The target is a HypC/HybG/HupF family hydrogenase formation chaperone from the Parcubacteria group.

Target sequence: MCLTLPKKVIEIKENSVIVENHDGARQELKTIVDLAIGDFVISQRGIIIEIMDIEQAKEILNILQEQGGTI

Starting antibody Fv, numbered sequentially along each chain: VH: QVQLLESGAELARPGASVKLSCKASGYEFDIEFFQWVRQRPGQGLEWIGAIIAEIDFTRYSQKFKGKATLTADTSSSTASMQLSSLASEDSAVYYCARFHKKKDYWGQGTSVTVSS VL: DIQMTQSPSSLSASLGGKVTITCKANQDIRNYLAWYQHKPGKGPRLLIYYATRLASGISSRFSGSGSGRDYSFSISNLEPEDAATYYCLQTGIWPFTFGGGTKLEIK

All structures and binding effects described here are computer predictions, not measurements.

## Step 1: heavy-chain 59 and light-chain 50

Heavy-chain R59->L + light-chain Y50->F has a negative predicted effect, so the starting design remains the current lead. R59 in CDR-H2 lies at the edge of contact with target E50, and Y50 in CDR-L2 grazes target A36. Both mutations remove polar groups, but the variant has no reliable modelled pose, and neither can be singled out.

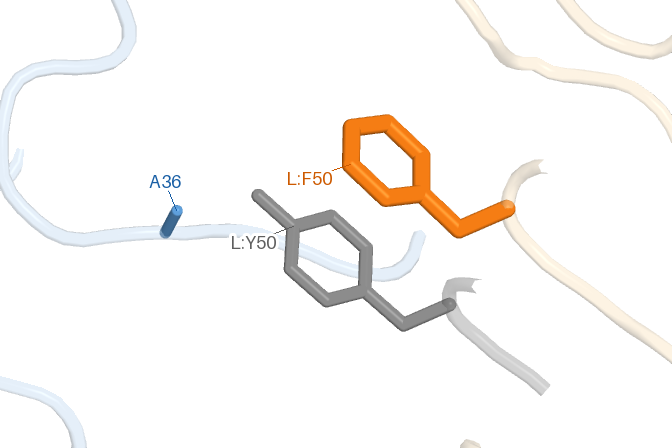
Light-chain Y50->F near target A36, with the old side chain gray, the new one orange and target residues blue. Throughout, dashed lines are the polar contacts of just the one model drawn; only those that persist from model to model count as bonds in the text.

## Step 2: heavy-chain 56

Heavy-chain D56->Y leaves predicted binding about the same and is not kept. The CDR-H2 aspartate only brushes target R45. The tyrosine variant cannot be placed with confidence, so its contacts offer no explanation.

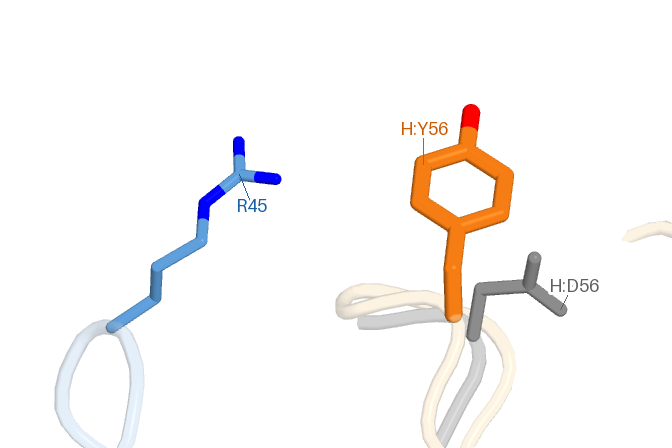
Heavy-chain D56->Y beside target R45.

## Step 3: heavy-chain 55

For heavy-chain I55->L, the predicted effect is neutral, and isoleucine stays. This CDR-H2 residue rests against target Q44, R45 and I47, with its backbone hydrogen-bonded to Q44 and R45. Leucine keeps the packing but loses those bonds, and heavy-chain I52 parts from target I47. A similarly sized aliphatic side chain appears sufficient.

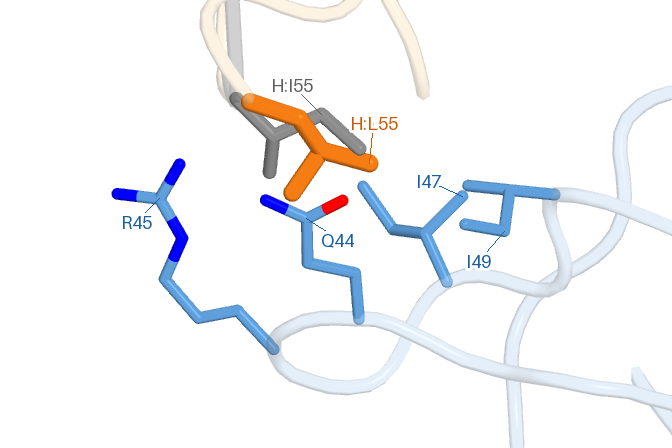
Heavy-chain I55->L with target Q44, R45, I47 and I49.

## Step 4: heavy-chain 55

The predicted effect of heavy-chain I55->Y is negative. Where isoleucine fits against target Q44, R45 and I47, tyrosine yields no dependable pose. The ring may be too bulky for a site that accepts leucine.

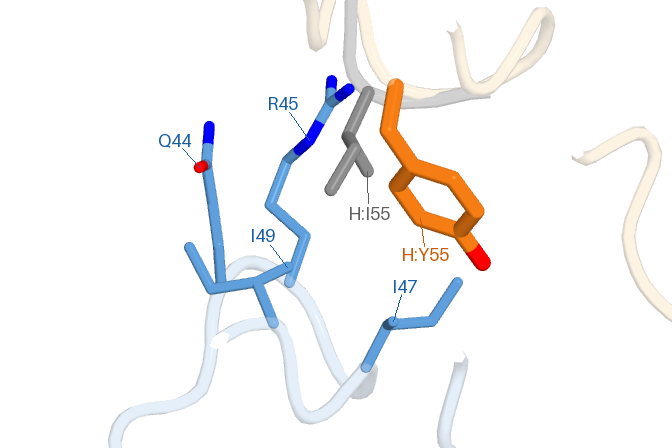
Heavy-chain I55->Y with target Q44, R45, I47 and I49.

## Step 5: light-chain 92

Light-chain G92->I has a strongly positive predicted effect, and the variant becomes the current lead. This CDR-L3 position makes only glancing contact with target I51 both before and after, while heavy-chain K101 gains packing against target E14. The contacts do not explain so large a gain. One possibility is that replacing flexible glycine with a branched residue steadies the loop beside a hydrophobic surface.

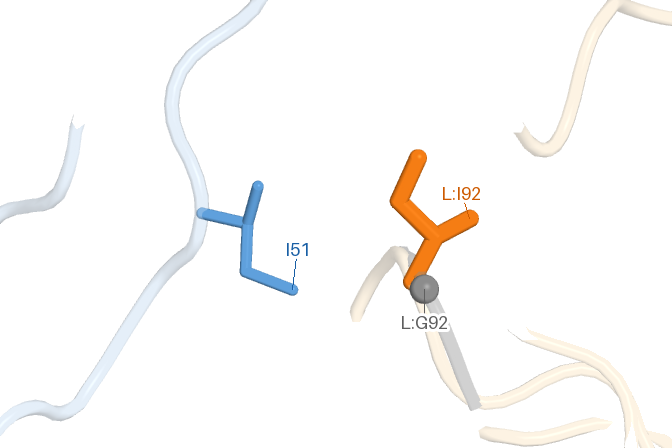
Light-chain G92->I next to target I51.

## Step 6: heavy-chain 55

With heavy-chain I55->E, the predicted effect is negative. Glutamate forms a salt bridge with target R45 but gives up the packing on Q44, R45 and I47 and the backbone hydrogen bond to Q44. Other contacts shift in both directions, including loss of a backbone bond from heavy-chain E54 to target R45. The charge pair apparently cannot replace an aliphatic fit.

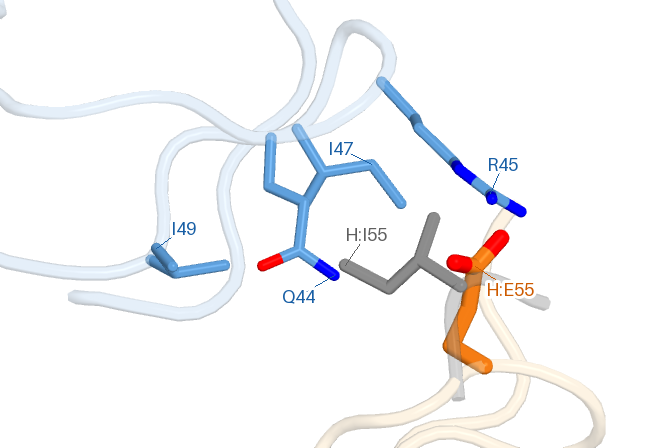
Heavy-chain I55->E with target Q44, R45, I47 and I49.

## Step 7: heavy-chain 56 and light-chain 91

Heavy-chain D56->S + light-chain T91->E is predicted to affect binding negatively. Old and new residues alike lie at the margin of the interface, heavy-chain 56 by target R45 and light-chain 91 by target I51. A carboxylate near hydrophobic I51 could be costly, but the unchanged contacts leave the cause open.

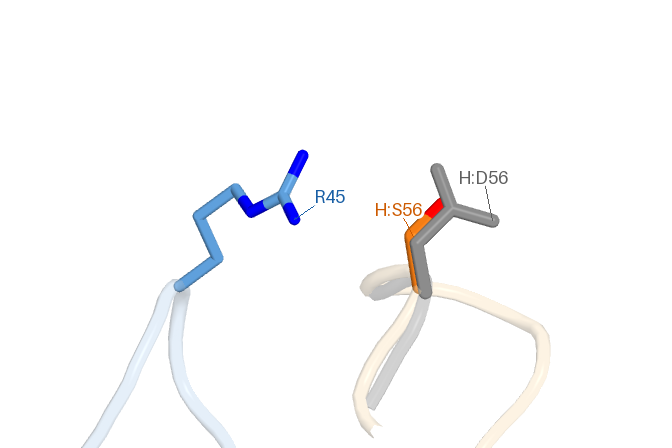
Heavy-chain D56->S beside target R45.

## Step 8: light-chain 52

Light-chain T52->S makes no appreciable predicted difference and is set aside. Neither residue at this CDR-L2 position maintains contact with the target, consistent with a methyl group being dispensable here.

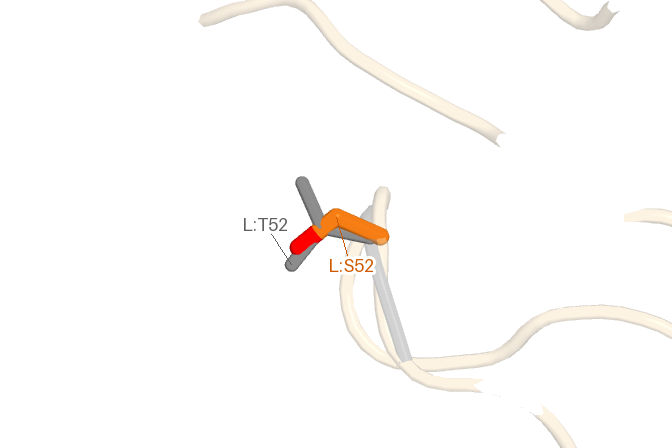
Light-chain T52->S, with no target residue near enough to draw.

## Step 9: heavy-chain 100 and light-chain 30

The pair heavy-chain H100->Y + light-chain R30->N gives a negative predicted effect. H100 in CDR-H3 just reaches target N15, whereas R30 in CDR-L1 hydrogen-bonds to the backbone of target M52 and lies against I54. Neither replacement holds a contact. Losing the long arginine is the likelier cause, although the pair does not isolate it.

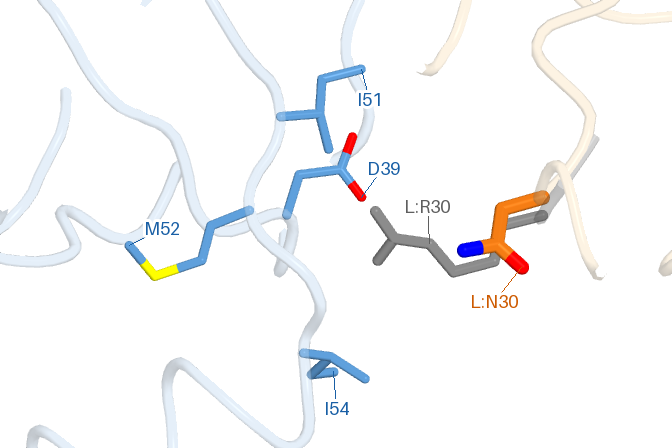
Light-chain R30->N with target D39, I51, M52 and I54.

## Step 10: light-chain 30 and 92

Light-chain R30->K + I92->L also comes out negative in the prediction. Lysine keeps the charge but loses the bond to the target M52 backbone and only skims I54. Leucine packs more closely on target I51, while heavy-chain K101 loses its packing and salt bridge with target E14. Either conservative mutation could be responsible.

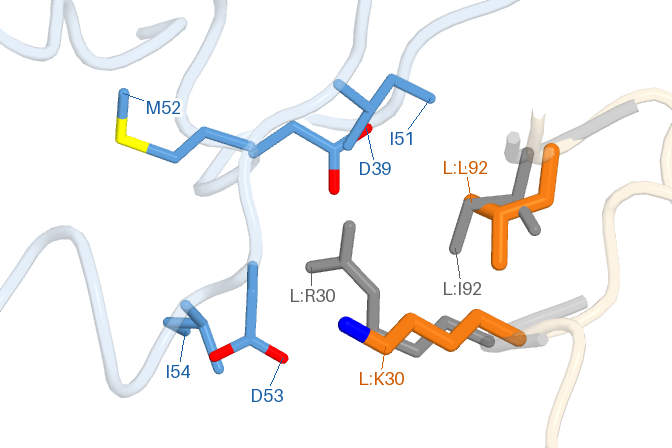
Light-chain R30->K + I92->L with target D39, I51, M52, D53 and I54.

## Step 11: heavy-chain 59 and light-chain 32

For heavy-chain R59->Y + light-chain Y32->M, the predicted effect is negative. In the current lead, R59 forms a salt bridge with target E50, which tyrosine cannot replace. Methionine in CDR-L1 retains contact with target I51 but drops the hydrogen bond and packing that Y32 makes with D39. Each mutation leaves an acidic residue without one of its partners, and both may contribute.

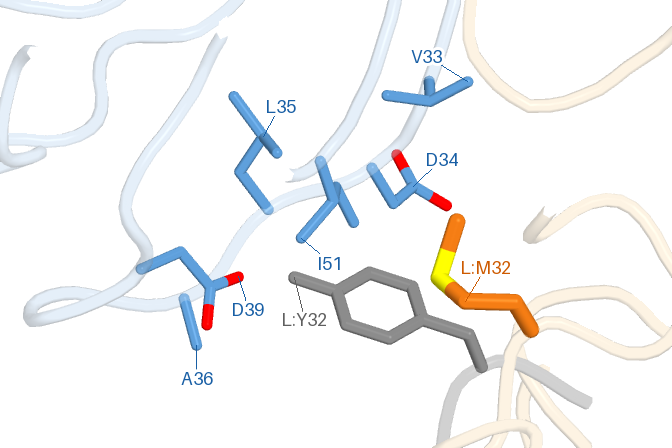
Light-chain Y32->M with target V33, D34, L35, A36, D39 and I51.

## Step 12: light-chain 32

The predicted effect of light-chain Y32->R is positive, and the mutation joins the current lead. Arginine still packs on target I51, turns the hydrogen bond with D39 into a salt bridge and adds a bond to the D34 backbone. Nearby, light-chain Y50 takes over from Y49 against target D34. A long aliphatic stem with a charged tip seems well matched to this mixed hydrophobic and acidic patch.

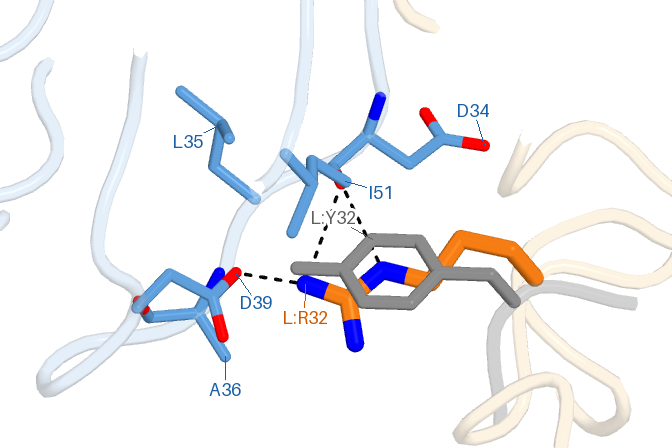
Light-chain Y32->R with target D34, L35, A36, D39 and I51.

## Step 13: heavy-chain 31

Heavy-chain I31->V is essentially neutral in the prediction and is not adopted. The shorter CDR-H1 side chain loses target T31 but still meets K30, I32 and I47, suggesting that the T31 contact matters little.

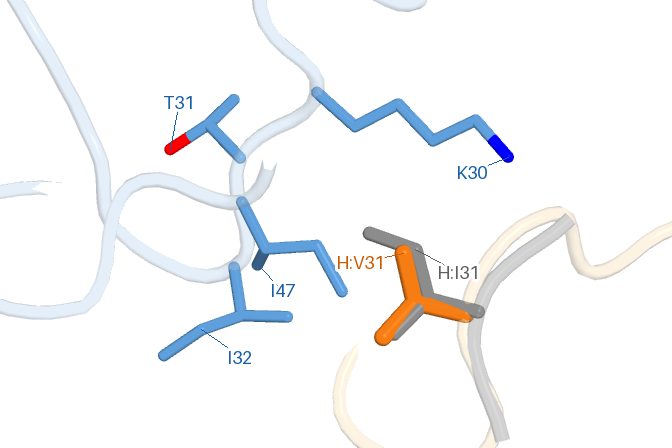
Heavy-chain I31->V with target K30, T31, I32 and I47.

## Step 14: heavy-chain 99

Predicted binding hardly changes with heavy-chain F99->W, so phenylalanine remains. F99 in CDR-H3 lightly touches target I32 and D34. The larger tryptophan settles against D34 while heavy-chain I31 loses target T31, an exchange with no evident net benefit.

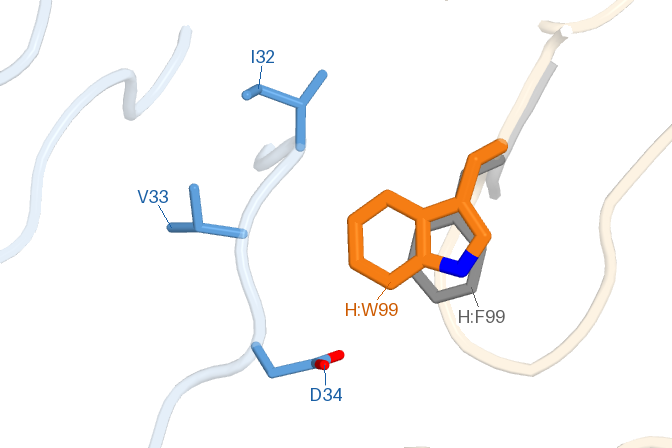
Heavy-chain F99->W with target I32, V33 and D34.

## Step 15: heavy-chain 52 and light-chain 93

Heavy-chain I52->V + light-chain I93->R has a positive predicted effect, and both are carried forward. Valine in CDR-H2 keeps target I32 but no longer reaches I47. In CDR-L3, arginine hydrogen-bonds to the backbone of target I51, where isoleucine had no lasting contact. Elsewhere, heavy-chain D56 gains a salt bridge with target R45 and heavy-chain F57 reaches target I32, while some other heavy-chain contacts lapse. The new backbone bond is a plausible contributor, but neither mutation is tested alone.

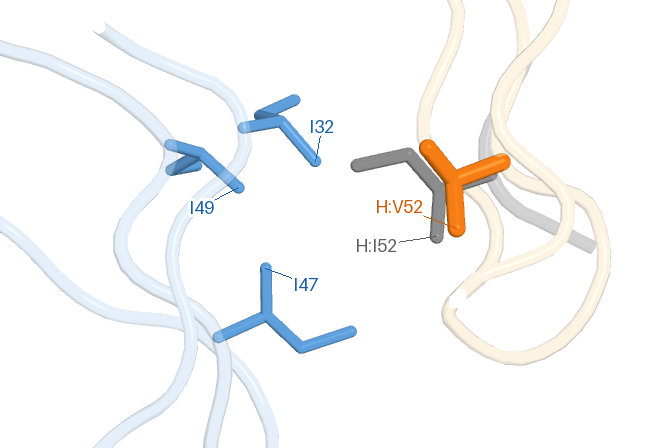
Heavy-chain I52->V with target I32, I47 and I49.

## Step 16: light-chain 32

Light-chain R32->L produces a strongly negative predicted effect. Leucine lies against target D34 and I51 but can make neither the D39 salt bridge nor the bond to the D34 backbone. Light-chain R30 and I92 also lose contacts with target M52 and I51, respectively, and a new salt bridge from light-chain R93 to target D53 does not compensate. Hydrophobic contact alone appears inadequate here.

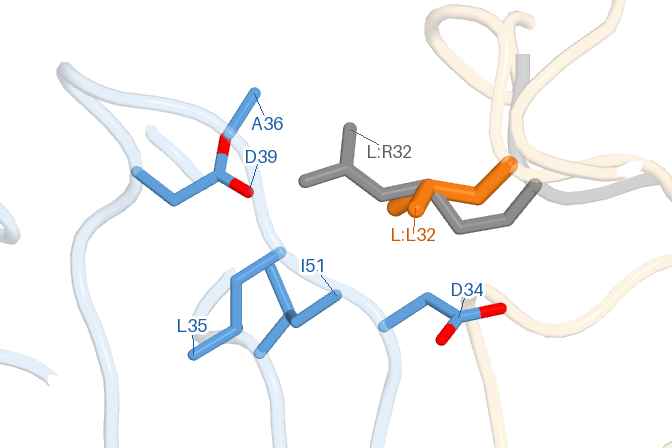
Light-chain R32->L with target D34, L35, A36, D39 and I51.

## Step 17: heavy-chain 31 and light-chain 92

With heavy-chain I31->V + light-chain I92->E, the predicted effect is negative. Valine preserves the contacts with target K30, I32 and I47, whereas glutamate abandons the packing that I92 now makes on target I51. Light-chain R30 loses its salt bridge with target D39, and light-chain R93 its bond to the target I51 backbone. Since I31->V alone is neutral in an earlier lead, the glutamate is the probable cause.

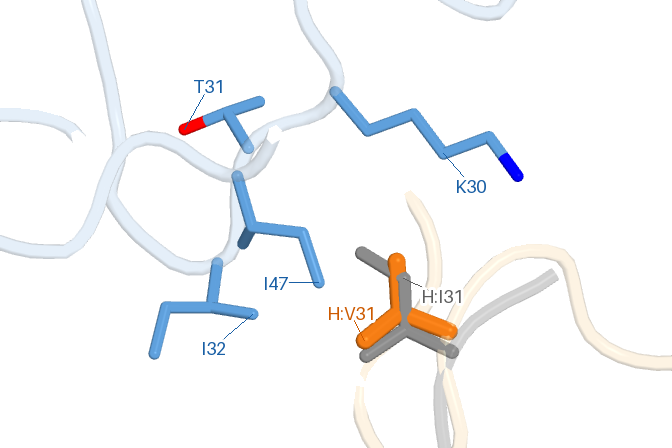
Heavy-chain I31->V with target K30, T31, I32 and I47.

## Step 18: light-chain 30

Light-chain R30->Y has a negative effect on predicted binding. Arginine pairs with target D39, bonds to the M52 backbone and rests on I54, and tyrosine keeps none of these contacts. Light-chain R32 and Y50 also slip away from target I51 and A36, respectively. This single mutation supports the suspected role of arginine in steps 9 and 10.

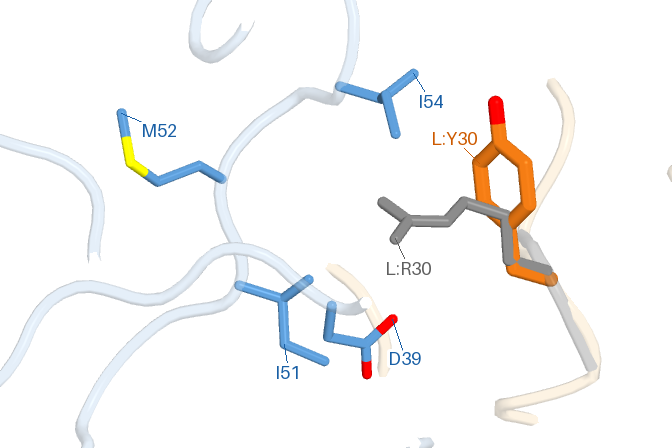
Light-chain R30->Y with target D39, I51, M52 and I54.

## Final design and target preferences

The best design is the lead from step 15, carrying heavy-chain I52->V and light-chain Y32->R + G92->I + I93->R. Its predicted binding is far better than that of the starting design, and its interface is modelled with confidence.

Final sequence: VH: QVQLLESGAELARPGASVKLSCKASGYEFDIEFFQWVRQRPGQGLEWIGAIVAEIDFTRYSQKFKGKATLTADTSSSTASMQLSSLASEDSAVYYCARFHKKKDYWGQGTSVTVSS VL: DIQMTQSPSSLSASLGGKVTITCKANQDIRNRLAWYQHKPGKGPRLLIYYATRLASGISSRFSGSGSGRDYSFSISNLEPEDAATYYCLQTIRWPFTFGGGTKLEIK

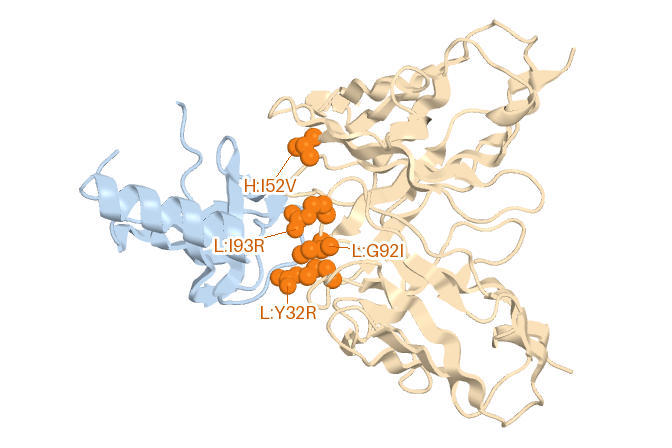
The final complex, with the target pale blue, the binder pale orange and side chains that differ from the start as orange spheres.

The predictions favor hydrophobic coverage of target I32, I47 and I49, supplied by heavy-chain I31, F33, V52, I55 and F57 and by light-chain W94, which also bonds to the I49 backbone. Of these, F33, F57 and W94 are never varied. Heavy-chain 31 accepts isoleucine or valine, and heavy-chain 55 accepts isoleucine or leucine but fares worse with tyrosine or glutamate.

Around target D39 and I51, the predictions favor arginine at light-chain 30 and 32, where it combines a salt bridge, backbone hydrogen bonding and packing. Isoleucine is preferred at light-chain 92, and arginine at light-chain 93 reaches the target backbone, though its benefit is seen only together with heavy-chain V52. They argue against replacing the CDR-L1 arginines with hydrophobic or aromatic residues and, less directly, against placing acidic side chains beside target I51.